# A helical minibinder against a zincin-like metallopeptidase domain

The target is a zincin-like metallopeptidase domain-containing protein from Sphingomonadaceae: MFSLRPCRPTLPEQIDGIEAKYPAPAPILTATNPHERDAELDTLFARVPVAVRHHGSQPYYQPSGDHVVMPEFADFHTGDDYYSTLAHELCHATGHVDRLARPTLLSTKREDYAREELVAELGAAFVSGAIGIKLHDREDHAAYLASWLQALRNDKRCIFTAATQAQAAADWLLSRMSNAAMSVAA

The starting binder has 68 residues: SERERRRRLFRRMKRVALYFFRLARAASGDGSEEDSRLRREARDIFRDIFREPGFEDLFSFDDLYRRV

Predicted starting complex, target first:
Amino acid sequence: MFSLRPCRPTLPEQIDGIEAKYPAPAPILTATNPHERDAELDTLFARVPVAVRHHGSQPYYQPSGDHVVMPEFADFHTGDDYYSTLAHELCHATGHVDRLARPTLLSTKREDYAREELVAELGAAFVSGAIGIKLHDREDHAAYLASWLQALRNDKRCIFTAATQAQAAADWLLSRMSNAAMSVAA
Amino acid sequence: SERERRRRLFRRMKRVALYFFRLARAASGDGSEEDSRLRREARDIFRDIFREPGFEDLFSFDDLYRRV
Repeated sequence: MFSLRPCRPTLPEQIDGIEAKYPAPAPILTATNPHERDAELDTLFARVPVAVRHHGSQPYYQPSGDHVVMPEFADFHTGDDYYSTLAHELCHATGHVDRLARPTLLSTKREDYAREELVAELGAAFVSGAIGIKLHDREDHAAYLASWLQALRNDKRCIFTAATQAQAAADWLLSRMSNAAMSVAA
Repeated sequence: SERERRRRLFRRMKRVALYFFRLARAASGDGSEEDSRLRREARDIFRDIFREPGFEDLFSFDDLYRRV
């Protein structure tokens, strides 16, 4: 099983690997079932103080620019795929130094990259459950399963750390969604 | 309180386990022997995780796993 790789164009050949983009596992981008936006979810996500821009075909969070990039809503297979993907990228954004300051967000270690992805996936699942986004069983997320299970065999304590960090990410997002007057974490 | 903190941790870990079990089920959609191995591996890892003191009285792991 090969992993999905984020797009990192380098022209000219400059070193931009330490400013990694955190793509979601490849979303299903093919409109086969037209969906309308969910006004309540749009309102909740709009309260999150993280810039979200729409272009391209690859969702990601860019730490250096502190913004999320999403494909257009209409490009997603379902509305729930759009919102769960957005939650995933926003979970990465919670790791920014001005927010939760997760060390894994900027680490160049391979295991930290995998841990950061696990935190975002779990955080998105927690947010989705709290605000009513249905998570589909997505084959594209399955590409990471073997590597995550290997990490857990090597150090089971890391799942407790990842789960704690994921809950903190979800709580940060949910607190913004439920109270627009609180734009900064206390 | 410590009891409330432990109950929150348990609920969180249950959600994590269900996420992995669903993912393992999705990965086994083609029915290969390798995918079945990954599903069993996830079960065994999380069964071991839930043997930690303080969790074993709160639920039935076999019931949780069977729901996936």

The site is largely helical. It offers nonpolar side chains, including L118, L122, F126, L145, W148, L149, L152, I159 and F160, alongside charged ones such as E121, D137, R153 and K156. The binder lays two helices across this surface. Residues numbered above 100 belong to the target, and every mutated position belongs to the binder.

The structures and outcomes here are a prediction model's estimates, presumably sensible but never measured. Each round is compared with the parent sequence, the best design up to that point.

## Round 1: F to G at position 20, F to W at position 55

This pair brings a large predicted loss, and the parent sequence stays. In the parent, F20 on the first helix rests among target L118, L145, W148, L149, L152 and I159, while F55, in a loop, lies against F160. The variant cannot be placed on the target with confidence. Glycine removes the ring and tends to destabilize a helix, making it the likelier cause, although the bulkier tryptophan may contribute.

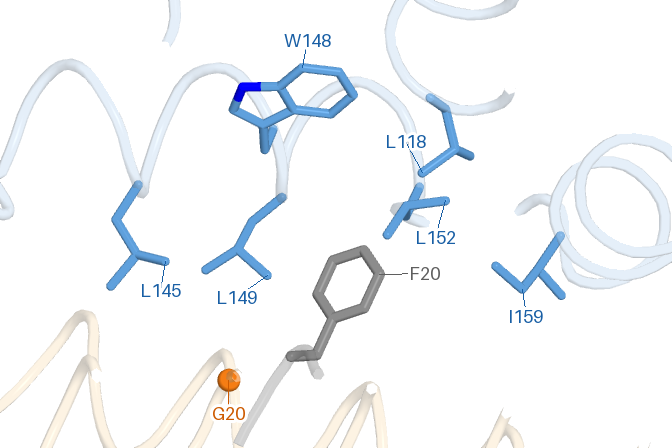
F to G at position 20 among target L118, L145, W148, L149, L152 and I159, with the old side chain gray, the new one orange and target residues blue. In every panel, a dashed line is a polar contact in that particular model; the discussion ignores those that don't recur across predictions.

## Round 2: L to F at position 9, L to H at position 23

The variant is inferior by the score and is set aside. Both positions are on the first helix. F9 meets target F160 just as leucine does. H23 keeps H141 and L145 but gives up A142 and W148. Elsewhere, binder Y19 gains packing against E121 and W148, and binder D48 loses its packing against K156. A polar ring may suit position 23 poorly, or phenylalanine may crowd position 9; the two effects cannot be separated.

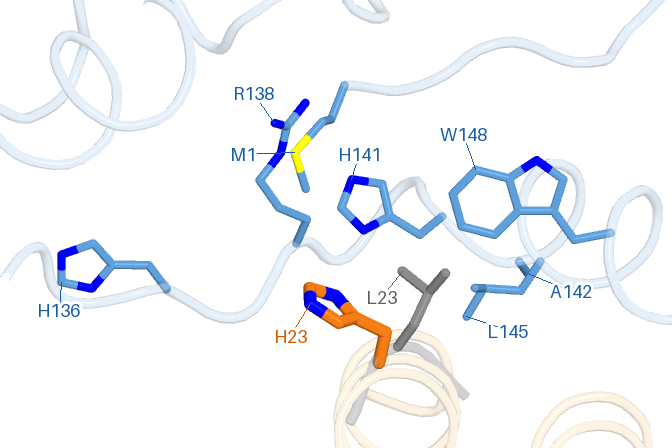
L to H at position 23, with target residues including H141, A142, L145 and W148.

## Round 3: E to D at position 41

The score is about level, so the parent sequence is retained. E41, on the second helix, forms a salt bridge with target R153 and leans on L149. The shorter aspartate keeps the bridge and loses the L149 contact, which suggests that this bit of nonpolar packing is dispensable.

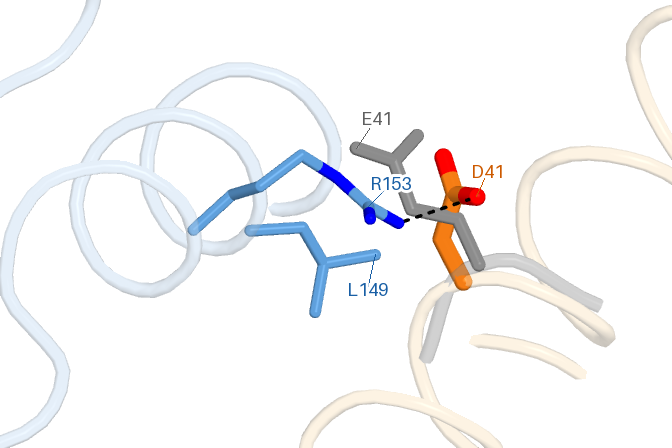
E to D at position 41 beside target L149 and R153.

## Round 4: R to L at position 12, I to L at position 45

The modelled interface improves, and the variant becomes the parent sequence. On the first helix, R12 lies along target A163, T164 and Q167 without a salt bridge; leucine keeps A163 and reaches F126. On the second, position 45 trades L149 and R153 for K156 while holding L152, and binder D48 no longer packs against K156.

Leucine plausibly suits the nonpolar surface of F126 and A163 better than a charged side chain does. It is also a better helix former than the beta-branched isoleucine. Either mutation, or both, could supply the gain.

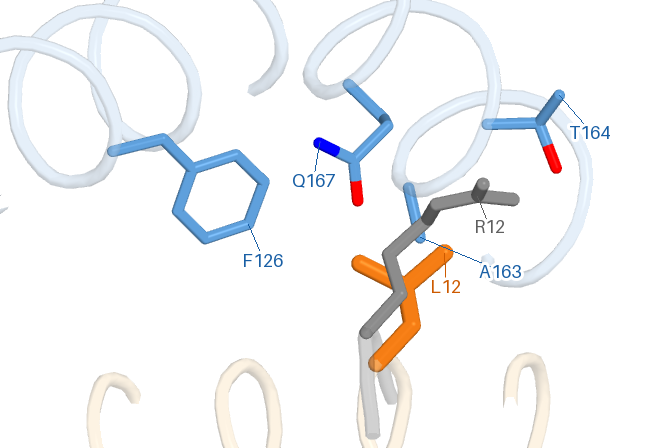
R to L at position 12, with target F126, A163, T164 and Q167.

## Round 5: L to R at position 23

There is no clear predicted gain or loss, and leucine stays. Arginine retains target H141 and L145, loses W148 and adds a hydrogen bond to H141. Its long aliphatic stem can probably do some of leucine's packing while the charged tip finds a polar partner.

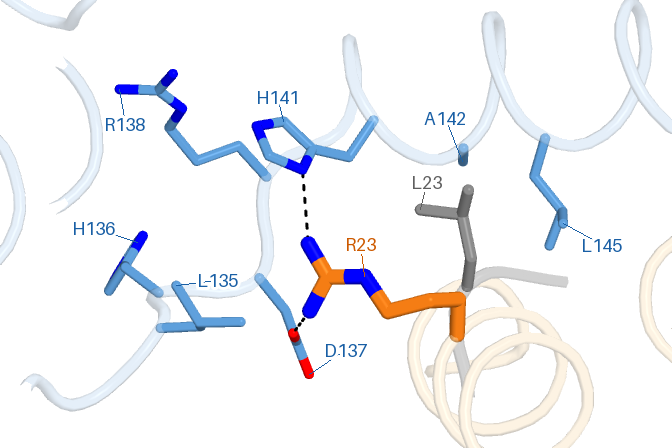
L to R at position 23, with target residues including D137, R138, H141 and L145.

## Round 6: R to M at position 15

The modelled interface is essentially unchanged, and the mutation is not kept. Both side chains extend from the first helix to lie against target F126. A flexible chain seems to serve here with or without a positive charge.

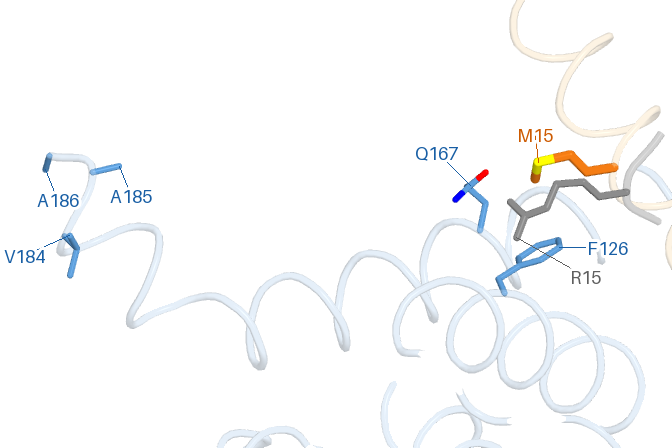
R to M at position 15, with target residues including F126 and Q167.

## Round 7: F to H at position 20, A to S at position 26

By the score this variant is far inferior, and it is dropped. The parent's F20 contacts target L118, L145, W148, L149 and L152, whereas A26, further along the same helix, only grazes D137. The model finds no reliable arrangement for the new complex. Burying a polar imidazole among leucines and a tryptophan is the more probable difficulty, though the serine is not tested alone.

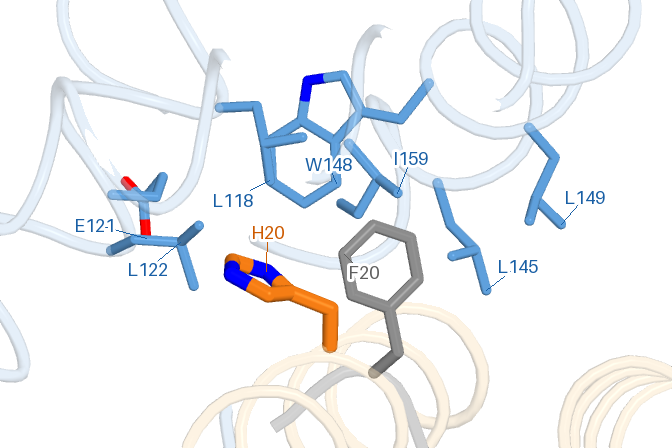
F to H at position 20, overlaid on the parent's pose, with target residues including L118, L145, W148 and L149.

## Round 8: M to Q at position 13, R to H at position 15

The modelled interface deteriorates sharply, leaving the parent sequence in place. M13 normally covers target I159 and F160, and R15 lies on F126; the variant has no dependable placement to compare. Glutamine resembles methionine in size but brings an amide that needs hydrogen bonds, which those nonpolar side chains cannot offer. That makes position 13 a reasonable suspect. Still, tolerance of methionine at position 15 does not prove tolerance of histidine.

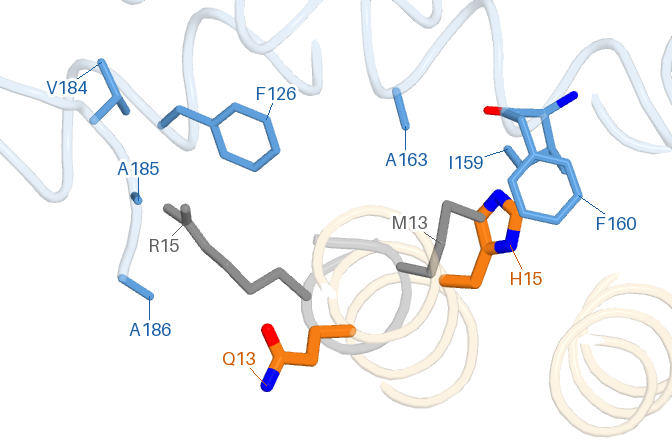
M to Q at position 13 and R to H at position 15, overlaid on the parent's pose, with target residues including F126, I159 and F160.

## Round 9: A to Q at position 42

A large predicted loss follows, so alanine remains. A42, on the second helix, makes only a faint contact with target L149, yet with glutamine the model no longer settles on a binding mode. The old contact alone does not explain this. One inference is that the space beside L149 cannot accept a long, polar side chain.

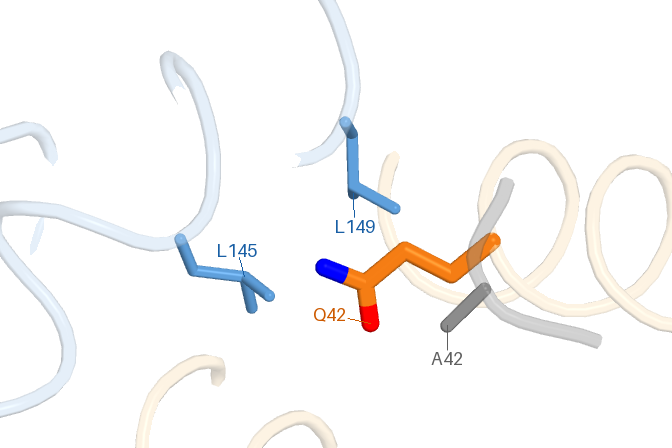
A to Q at position 42, overlaid on the parent's pose, beside target L145 and L149.

## Round 10: P to A at position 53

This variant is superior by the score and is carried forward. Proline, at the end of the second helix, has no consistent contact with the target. Alanine packs against F160, while binder F55 loses its contact with that ring. Alanine also restores the backbone NH that proline lacks, so the gain may come from a more regular helix end that sits closer to F160.

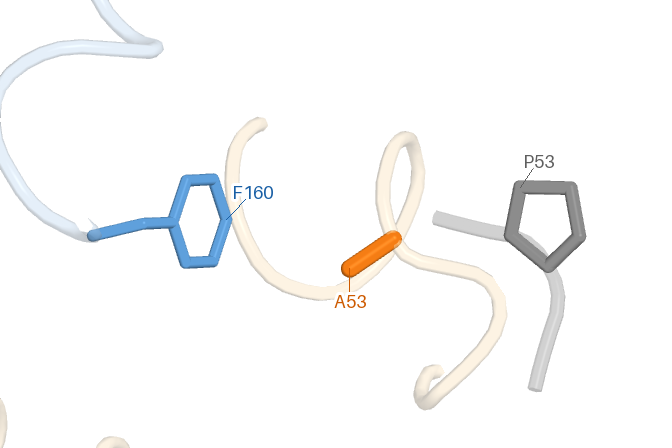
P to A at position 53 beside target F160, with the old binder overlaid on the new pose.

## Round 11: R to Q at position 15, A to V at position 26

The pair is about equal to the parent sequence by the score and is not adopted. In this parent, R15 packs against target F126 and hydrogen-bonds to Q167. Glutamine loses that bond and only brushes F126. Valine at position 26 meets D137 as alanine does. Both positions appear forgiving, unless their effects cancel.

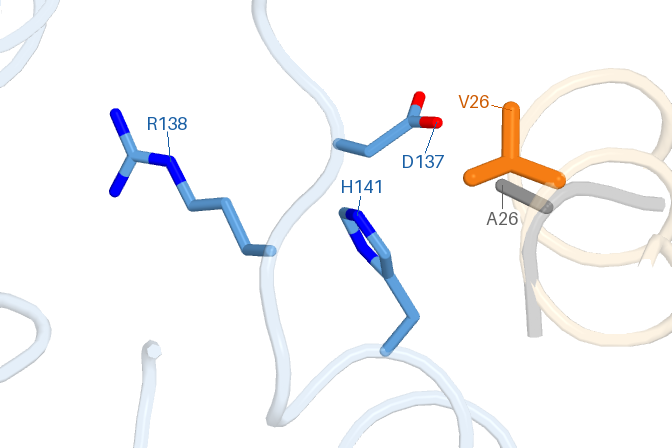
A to V at position 26, with target D137, R138 and H141.

## Round 12: Y to F at position 19

The result is a predicted gain, and F19 joins the parent sequence. Tyrosine, on the first helix, hydrogen-bonds to target E121 and packs against L122 and A125. Phenylalanine forfeits the bond, keeps both packing partners, and adds packing against E121 and W148. Without the hydroxyl, the ring can apparently settle more fully into its surroundings. A hydrogen bond need not be a net benefit, because both partners must shed water to form it.

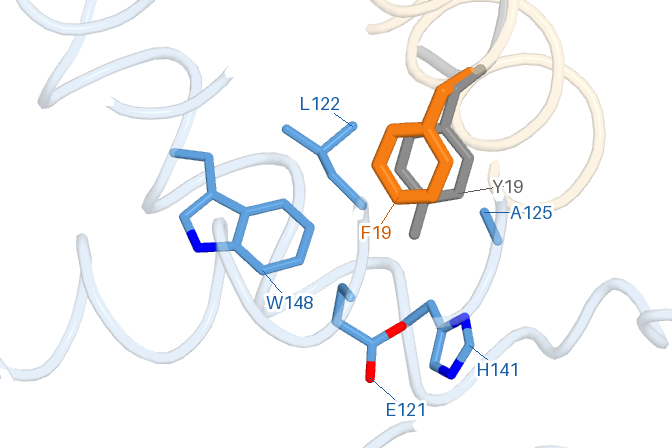
Y to F at position 19, with target E121, L122, A125, H141 and W148.

## Round 13: F to V at position 20

Here the modelled interface deteriorates greatly, and phenylalanine is retained. Valine touches only target W148, abandoning L118, L145, L149 and L152. Other binder contacts shift: L23 exchanges W148 for Y144, A27 gains H141, F46 gains L152, and V16 loses A163.

This single mutation isolates position 20. Together with the glycine and histidine variants, it suggests that the pocket needs a side chain that is both large and nonpolar.

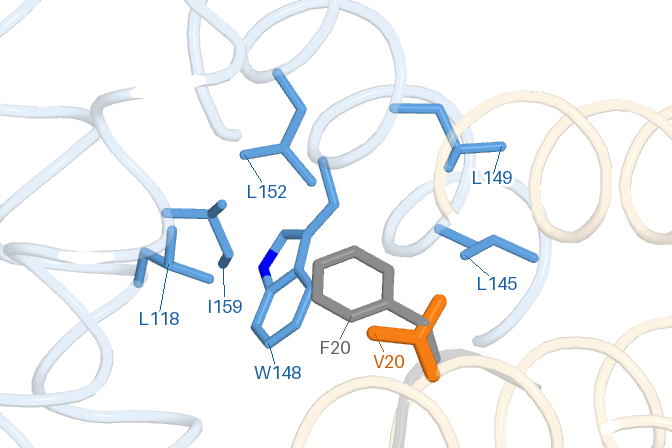
F to V at position 20 among target L118, L145, W148, L149, L152 and I159.

## Round 14: L to A at position 23

The score hardly moves, and the parent sequence stands. Leucine packs against target H141, L145 and W148, while alanine just skims L145. These contacts evidently contribute little to the prediction. It follows that lost packing at position 23 is unlikely, by itself, to explain round 2.

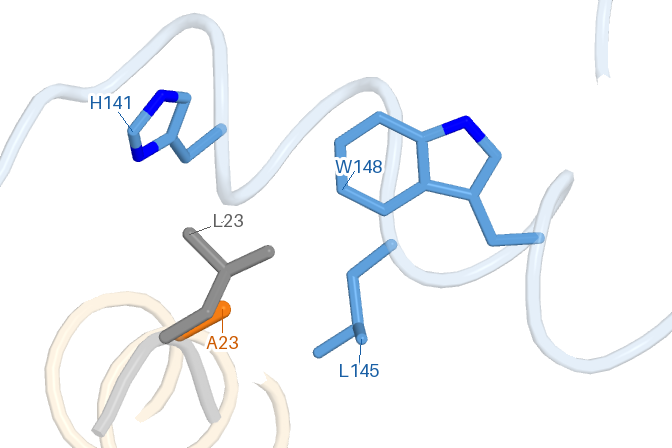
L to A at position 23, with target H141, L145 and W148.

## Round 15: L to R at position 23

On the current parent sequence, this mutation is predicted to be neutral and is not kept. Arginine again holds target H141 and L145 and loses W148, but now forms a salt bridge with E121. The bridge brings no clear advantage, perhaps because water competes for both charges.

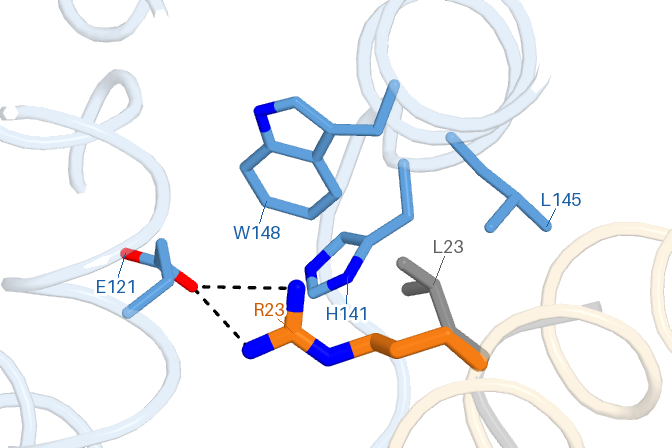
L to R at position 23, with target E121, H141, L145 and W148.

## Round 16: A to V at position 42

The modelled interface neither improves nor deteriorates appreciably, so alanine stays. Valine keeps target L149 and adds L145, while binder F20 loses L149 and binder L38 loses A146. The extra bulk seems to redistribute the packing. Set beside glutamine's large loss, this suggests room for a compact nonpolar group.

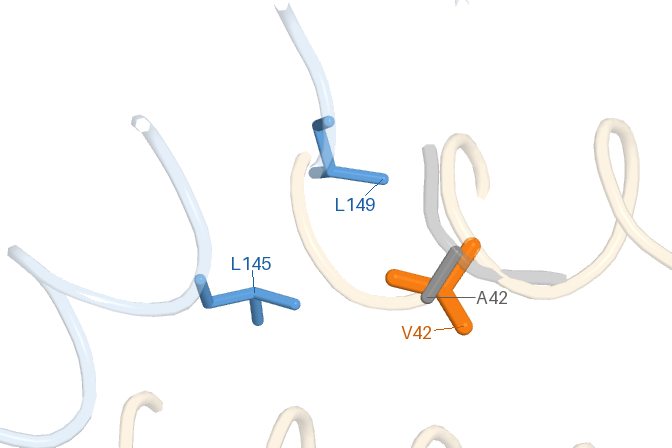
A to V at position 42 beside target L145 and L149.

## Round 17: V to Y at position 16, A to V at position 42

The combination is far inferior by the score and is discarded. V16, on the first helix, fits against target L122, I159 and A163. Tyrosine loses I159, keeps the other two, reaches F126, A162 and A166, and hydrogen-bonds to the backbone of A163. V42 touches L149, and binder L38 again loses A146.

Since V42 alone is neutral on this parent, the tyrosine is implicated. Its added contacts do not explain the loss; the large ring may strain the fit of the helix.

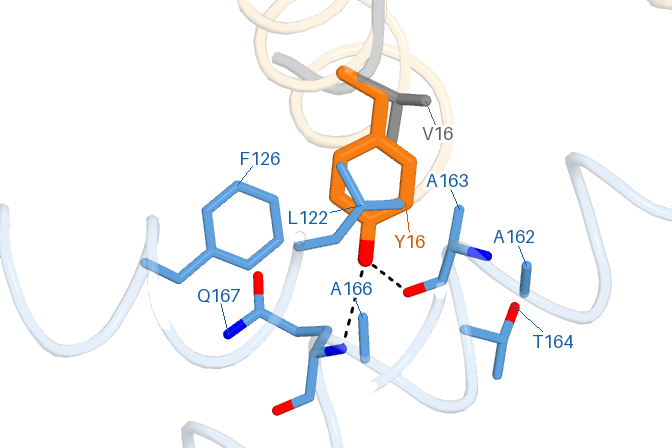
V to Y at position 16, with target residues including L122, F126, A162, A163 and A166.

## The resulting design

The best design is the parent sequence from round 12: SERERRRRLFRLMKRVALFFFRLARAASGDGSEEDSRLRREARDLFRDIFREAGFEDLFSFDDLYRRV

It carries R to L at position 12, Y to F at position 19, I to L at position 45 and P to A at position 53. It is far superior to the start by the score, and its interface is modelled with confidence.

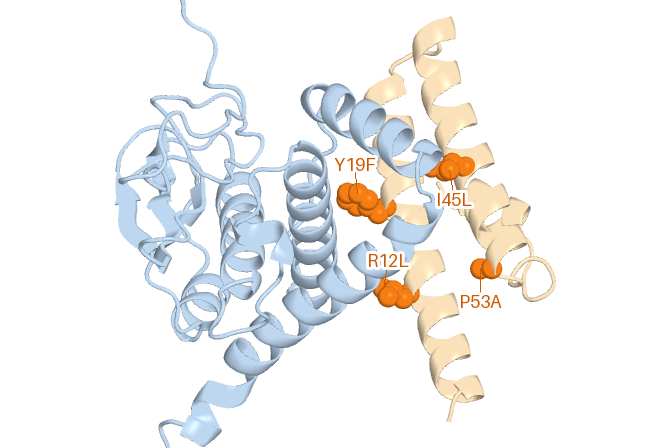
The whole final complex, with the target pale blue, the binder pale orange and side chains that differ from the start as orange spheres.

## What the target wants from a binder

The predictions favor a well-fitted nonpolar face. Its anchor is binder F20, a large nonpolar ring among target L118, L145, W148, L149 and L152. Beside it, position 19 prefers phenylalanine to tyrosine, and position 16 suits a compact residue such as valine. Position 42 accepts alanine or valine against L149, and alanine is favored over proline at position 53, next to F160.

Leucines at positions 12 and 45 are favored as a pair, and M13 against I159 and F160 is probably worth preserving. Positions 15, 23 and 26 tolerate some variation, and either acidic residue at position 41 pairs with R153.

The predictions argue against a small or polar residue at position 20, a bulky ring at position 16 and a long polar chain at position 42, and less firmly against an amide at position 13. On this surface, they reward the fit of nonpolar side chains more than added hydrogen bonds or salt bridges.